# Side-chain recognition at a phosphomannose isomerase cupin domain

The target is the C-terminal cupin domain of a type II phosphomannose isomerase.

Target sequence: MKPFVIKKPWGEFIQFTHDEKSTVKILVVKPNEILSLQSHNTRAEFWYVIEGTPHFVTGKSTKKYKAGDSVKVAKKTKHRIINKSKKLVRVLEISTGIFDENDIIRYEDKYQRVKK

Starting minibinder sequence: SFEDLFYMDFSVKTAVAIVSALVDSEYKRVIKDAIKFIEHILEYKKGVSEKDKKYLRKNLKKLKAK

All structures and binding effects described here are computed predictions, not measurements.

## S1M+F2W

If S1M+F2W is applied to the binder, predicted binding goes down. At the binder's N-terminus, M1 reaches target S70 and V71, where serine makes little contact. In helix 1, W2 keeps the phenylalanine's contact with target Y48 and adds F46 and L92. Binder M8, however, loses target F46, so the larger residues may displace existing packing. The starting design remains the baseline.

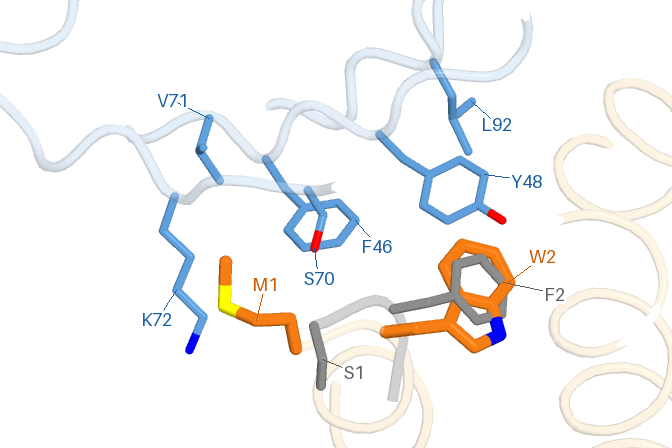
S1M+F2W near target F46, Y48, S70 and V71, with old side chains gray, new ones orange and target residues blue. The close-ups each come from a single predicted structure, whose polar contacts are dashed; the text goes by what most predictions agree on, which may be fewer bonds.

## L5Y+R29N

The thing to know about L5Y+R29N is that it weakens the modelled interaction. In binder helix 1, Y5 keeps target F46 and hydrogen-bonds to K72, but gives up leucine's contact with I94. Binder F6 gains hydrophobic contacts, while D4 loses its salt bridge to target K72. In helix 3, N29 appears too short to reproduce arginine's hydrogen bond to the target G68 backbone.

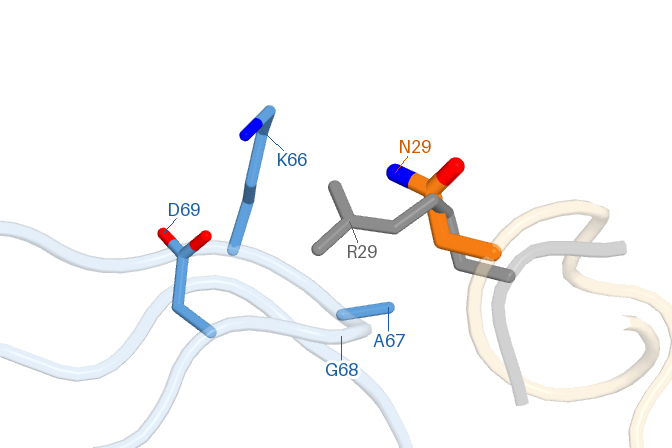
R29N beside target K66, A67, G68 and D69.

## I18L+V30I

Carrying I18L+V30I, the binder is predicted to be much weaker than the baseline. I18, in binder helix 2, rests on target V24 and I94, whereas leucine only grazes the surface. I30, in helix 3, retains valine's partners, target Y48, I50 and A67, but binder L22 loses Y48. Both mutations preserve hydrophobicity, which suggests that shape matters on these strands.

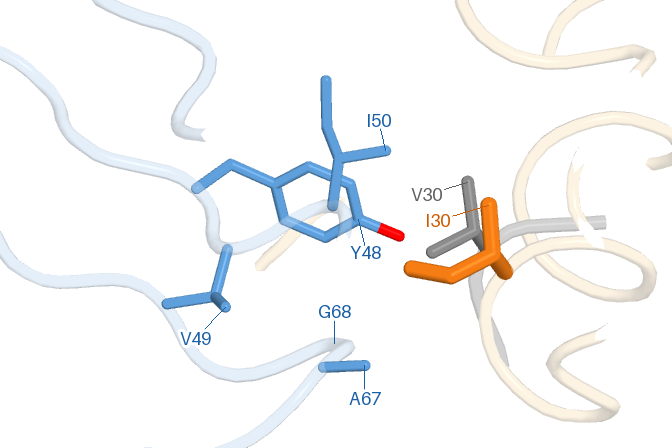
V30I against target Y48, I50 and A67.

## S11Q+D33K

The S11Q+D33K mutant has far lower predicted affinity than the baseline. Serine in the binder's loop after helix 1 hydrogen-bonds to target E20, and glutamine does not. In helix 3, K33 still lies against target Y48 but loses the hydrogen bond made by aspartate, a good acceptor for a tyrosine hydroxyl. Either loss could contribute.

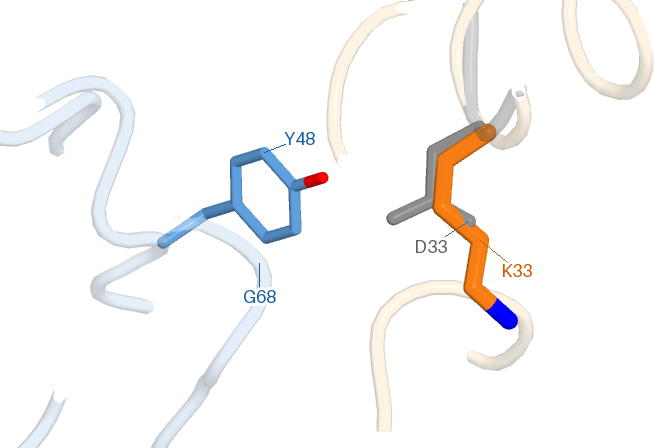
D33K with target Y48 and G68.

## M8Y+S20F

Relative to the baseline, M8Y+S20F seems to favor complex formation in the model. Binder loop residue 8 exchanges methionine's contact with target F46 for tyrosine's with T96. In helix 2, where serine has no stable partner, F20 meets target F16, and binder T14 gains a hydrogen bond to target S22. Pairing two aromatic rings plausibly buries more nonpolar surface, although neither mutation is tested alone. This mutant becomes the baseline.

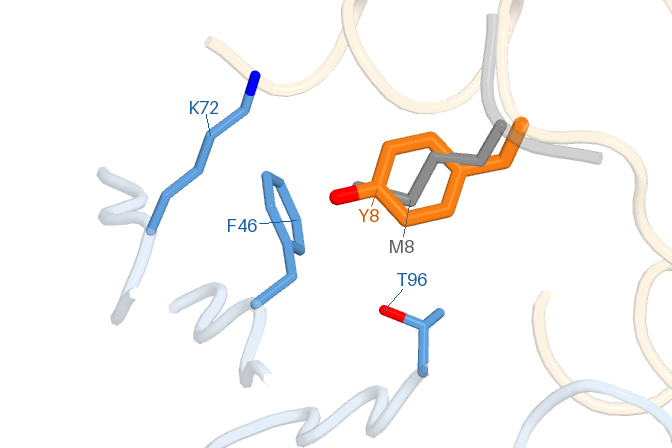
M8Y near target F46, K72 and T96.

## L5K+I18E

Where L5K+I18E is made, predicted affinity falls sharply. The original binder residues cover hydrophobic target side chains, L5 on F46 and I94, and I18 on V24 and I94. The mutant cannot be placed reliably, so its contacts are unknown. Burying charges on this patch would probably cost hydration with little in return.

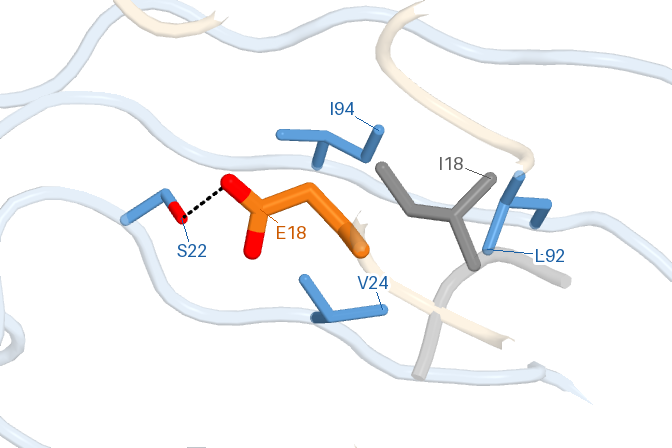
I18E near target S22, V24, L92 and I94.

## I18D+L22I

If I18D+L22I is applied, binding is expected to drop steeply. Aspartate puts a charge in binder helix 2 where isoleucine meets target V24 and I94. L22I moves the branch point of a side chain that rests on target Y48 and I50. Again no dependable pose emerges. The charge is the likelier culprit, but the two effects are not separated.

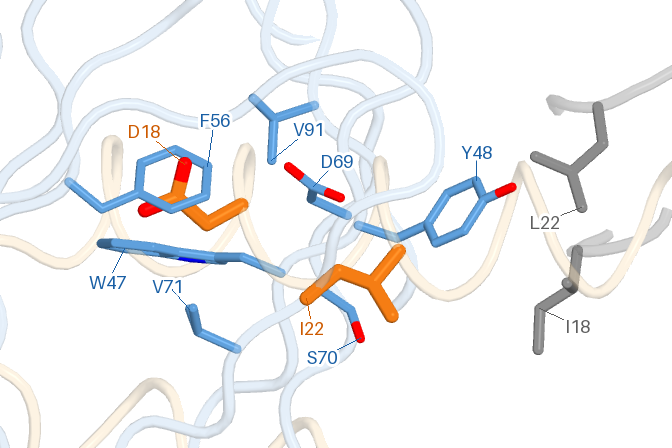
I18D+L22I laid onto the earlier design's pose, with target residues including Y48, D69 and S70.

## D4Q+R29Q

The main point about D4Q+R29Q is that it weakens predicted binding. In binder helix 1, Q4 contacts target F46 in place of the salt bridge to K72. Q29 still touches target G68, but lacks both arginine's backbone hydrogen bond and the salt bridge to D69 seen in the current baseline. Neutral amides appear to be poor substitutes for this pair of charges.

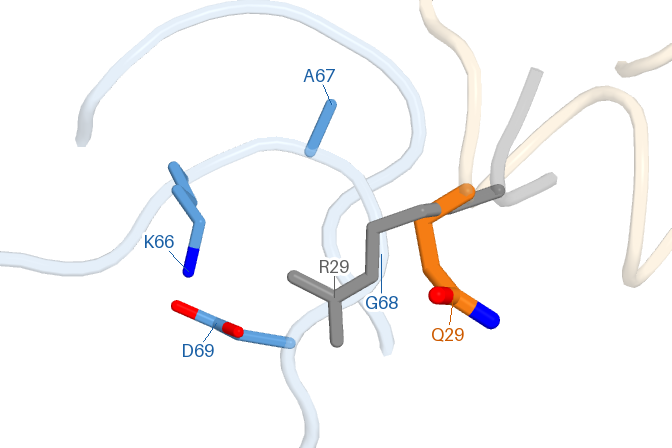
R29Q beside target K66, G68 and D69.

## S1D+L5H

With S1D+L5H, the binder is probably much weaker than the baseline, according to the prediction. Binder D1 only brushes target K72. H5 contacts target F46 and K72 but not I94, and binder D4 loses its salt bridge. The pattern resembles L5Y, suggesting that a polar ring here forfeits aliphatic packing and disturbs the neighboring ion pair.

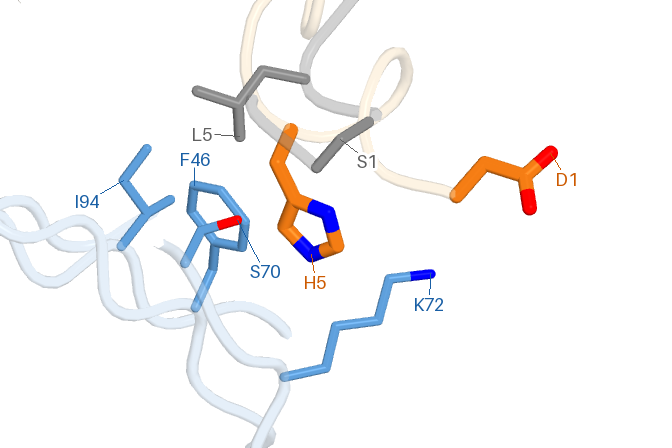
S1D+L5H near target F46, S70, K72 and I94.

## S11T+Y27F

For the S11T+Y27F mutant, computed affinity is similar to the baseline's. Binder S11 engages target E20 only marginally in this baseline, and threonine is equally peripheral. In the binder's loop after helix 2, F27 keeps tyrosine's contacts with target E51 and A67, so the hydroxyl appears dispensable. Neither mutation is carried forward.

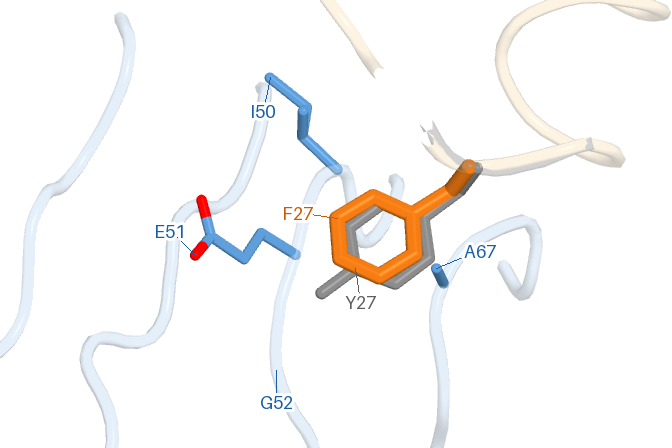
Y27F beside target E51 and A67.

## K13R+R29Y

Compared with the baseline, K13R+R29Y is predicted to disfavor complex formation. In binder helix 2, R13 preserves lysine's salt bridge to target E20, though not its packing. Y29 makes only glancing contacts and loses the bonds to target G68 and D69. The larger change in contacts at position 29 makes it the more plausible cause.

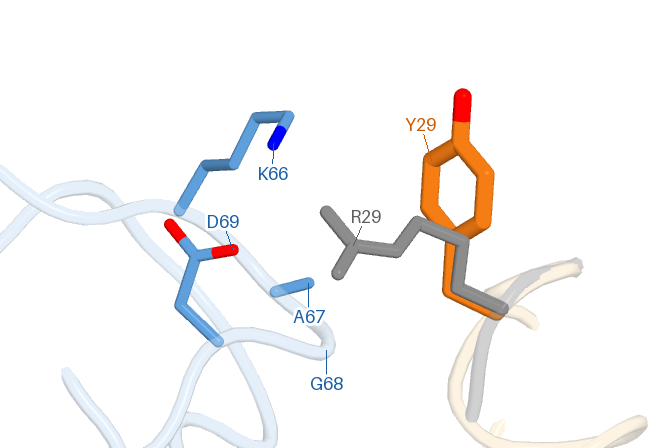
R29Y beside target A67, G68 and D69.

## A21V+D33E

Where A21V+D33E is introduced, modelled affinity slips a long way. In binder helix 2, alanine touches target I26; valine adds F16 and L92, but neighboring binder L22 loses target I50. E33 keeps aspartate's charge yet loses its hydrogen bond and nearly all contact with target Y48. An extra methylene may misplace the carboxylate, and valine may crowd a close-fitting site.

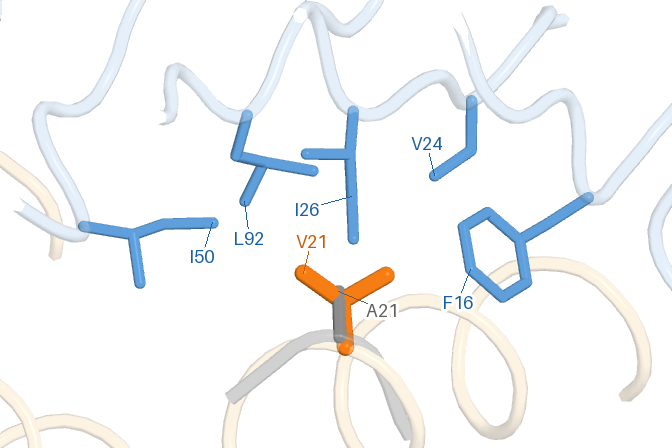
A21V among target F16, I26, I50 and L92.

## K13S+Y27W

If the binder receives K13S+Y27W, its predicted binding goes down. Binder S13 offers target E20 a hydrogen bond in place of lysine's salt bridge and packing. W27 contacts the same target residues as tyrosine, E51 and A67. The lost charge pair may explain the decline, and the larger ring finds no new partner to offset it.

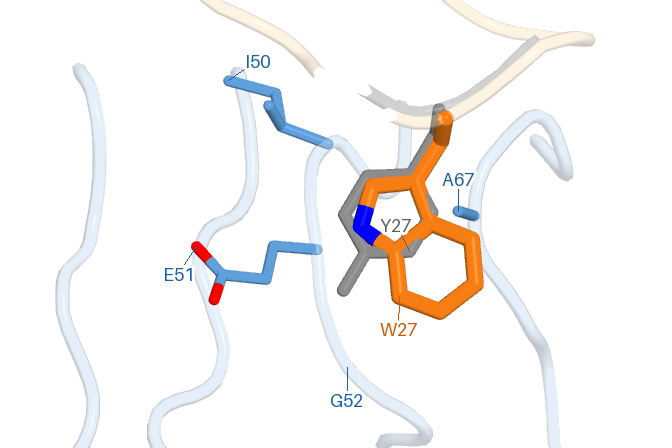
Y27W beside target E51 and A67.

## D4L+V30F

What matters about D4L+V30F is that it weakens the computed interaction. Binder L4 lies against target K72 but cannot pair with its charge. F30 adds target G68 to valine's contacts, while binder L22 loses target I50, and other polar contacts rearrange. As with V30I, enlarging residue 30 coincides with poorer packing of L22, which hints at crowding.

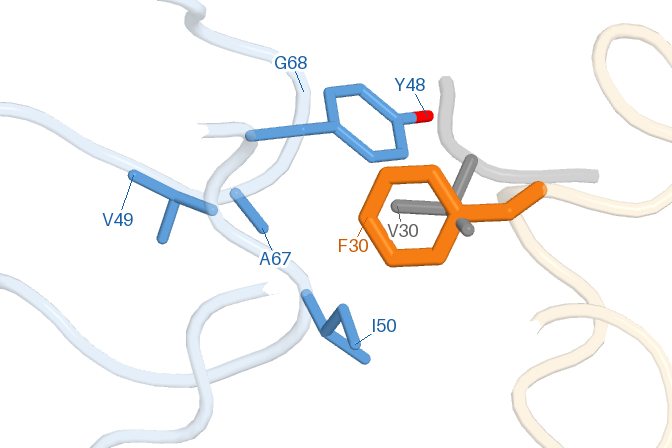
V30F against target Y48, I50, A67 and G68.

## S1D+S11M

Carrying S1D+S11M, the binder is expected to be far weaker than the baseline. Both binder serines make only light contact, S1 near target F46 and S70, and S11 near E20. The mutant has no trustworthy pose, and these sparse contacts do not explain so large an effect.

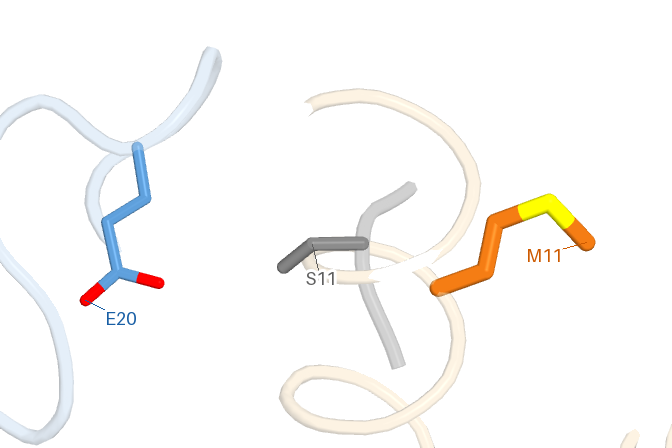
S11M laid onto the earlier design's pose, beside target E20.

## F2Q+R29I

The F2Q+R29I mutant shows lower predicted affinity than the baseline. Binder Q2 abandons phenylalanine's contact with target Y48, and nearby D4 and L5 lose target K72 and I94, respectively. I29 rests on target A67 and G68 but can supply neither a side-chain hydrogen bond nor a salt bridge. Both ends of the interface thus seem to loosen.

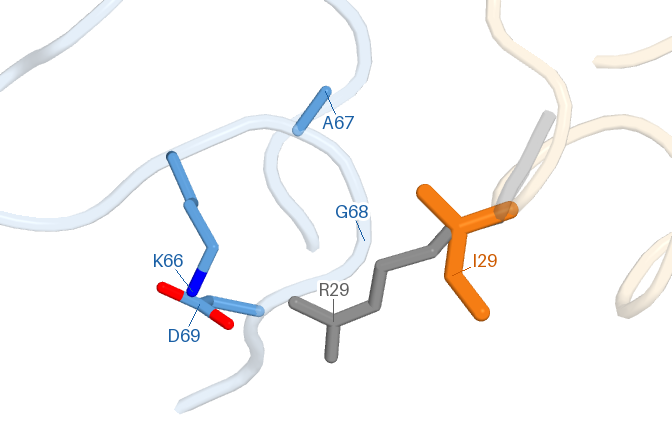
R29I beside target A67, G68 and D69.

## A15L+Y27N

Relative to the baseline, A15L+Y27N seems to favor the modelled complex. Binder position 15, in helix 2, has no persistent target contact as either residue. N27 keeps target A67 and releases E51. Binder F10 gains packing on target S22 and S11 a hydrogen bond to E20, while D9 loses its salt bridge to target K21. The direct contacts do not explain the gain; leucine might stabilize the binder's core, or asparagine its loop. Both mutations are kept.

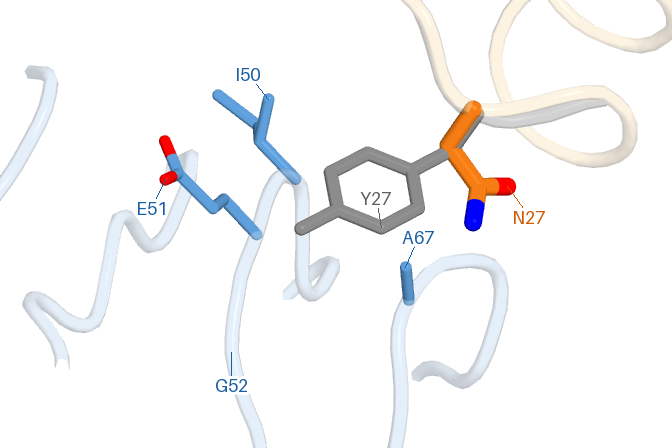
Y27N beside target I50, E51, G52 and A67.

## The resulting design

The best design combines M8Y+A15L+S20F+Y27N. It is predicted to bind far better than the starting design, with a confidently modelled interface.

Final sequence: SFEDLFYYDFSVKTLVAIVFALVDSENKRVIKDAIKFIEHILEYKKGVSEKDKKYLRKNLKKLKAK

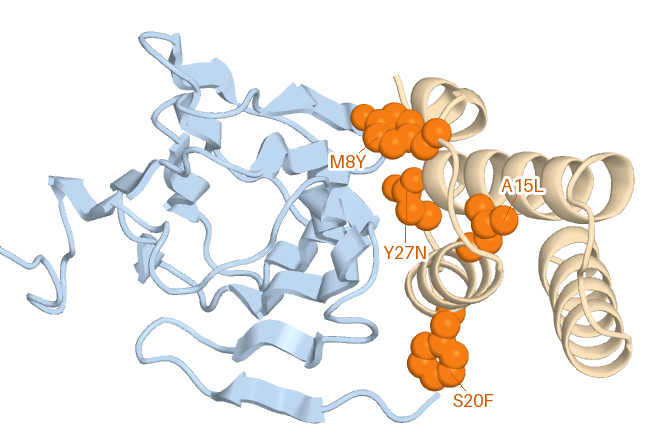
The final complex, with the target pale blue, the binder pale orange and side chains that differ from the start as orange spheres.

## What the target asks of a binder

The predictions favor closely fitted hydrophobic side chains over the target's strands: binder L5 on F46 and I94, I18 on V24 and I94, and L22 and V30 on Y48 and I50. Binder F2 adds a ring against target Y48, and the small A21 meets target I26.

Around this core, they favor binder D4 paired with target K72, K13 with E20, R29 with D69 and the G68 backbone, and D33 with Y48. Every mutant that replaces R29 fares worse, despite its proximity to positively charged target K66.

The predicted gains come at the margins, from binder Y8 and F20 against target T96 and F16, and from L15 together with N27. Because mutations come in pairs, individual contributions remain inferences. On that evidence, the predictions disfavor polar or charged residues at binder positions 5 and 18, even a change of branching at 18, extra bulk at 21 and 30, longer side chains at 11 and 33, and aspartate at position 1.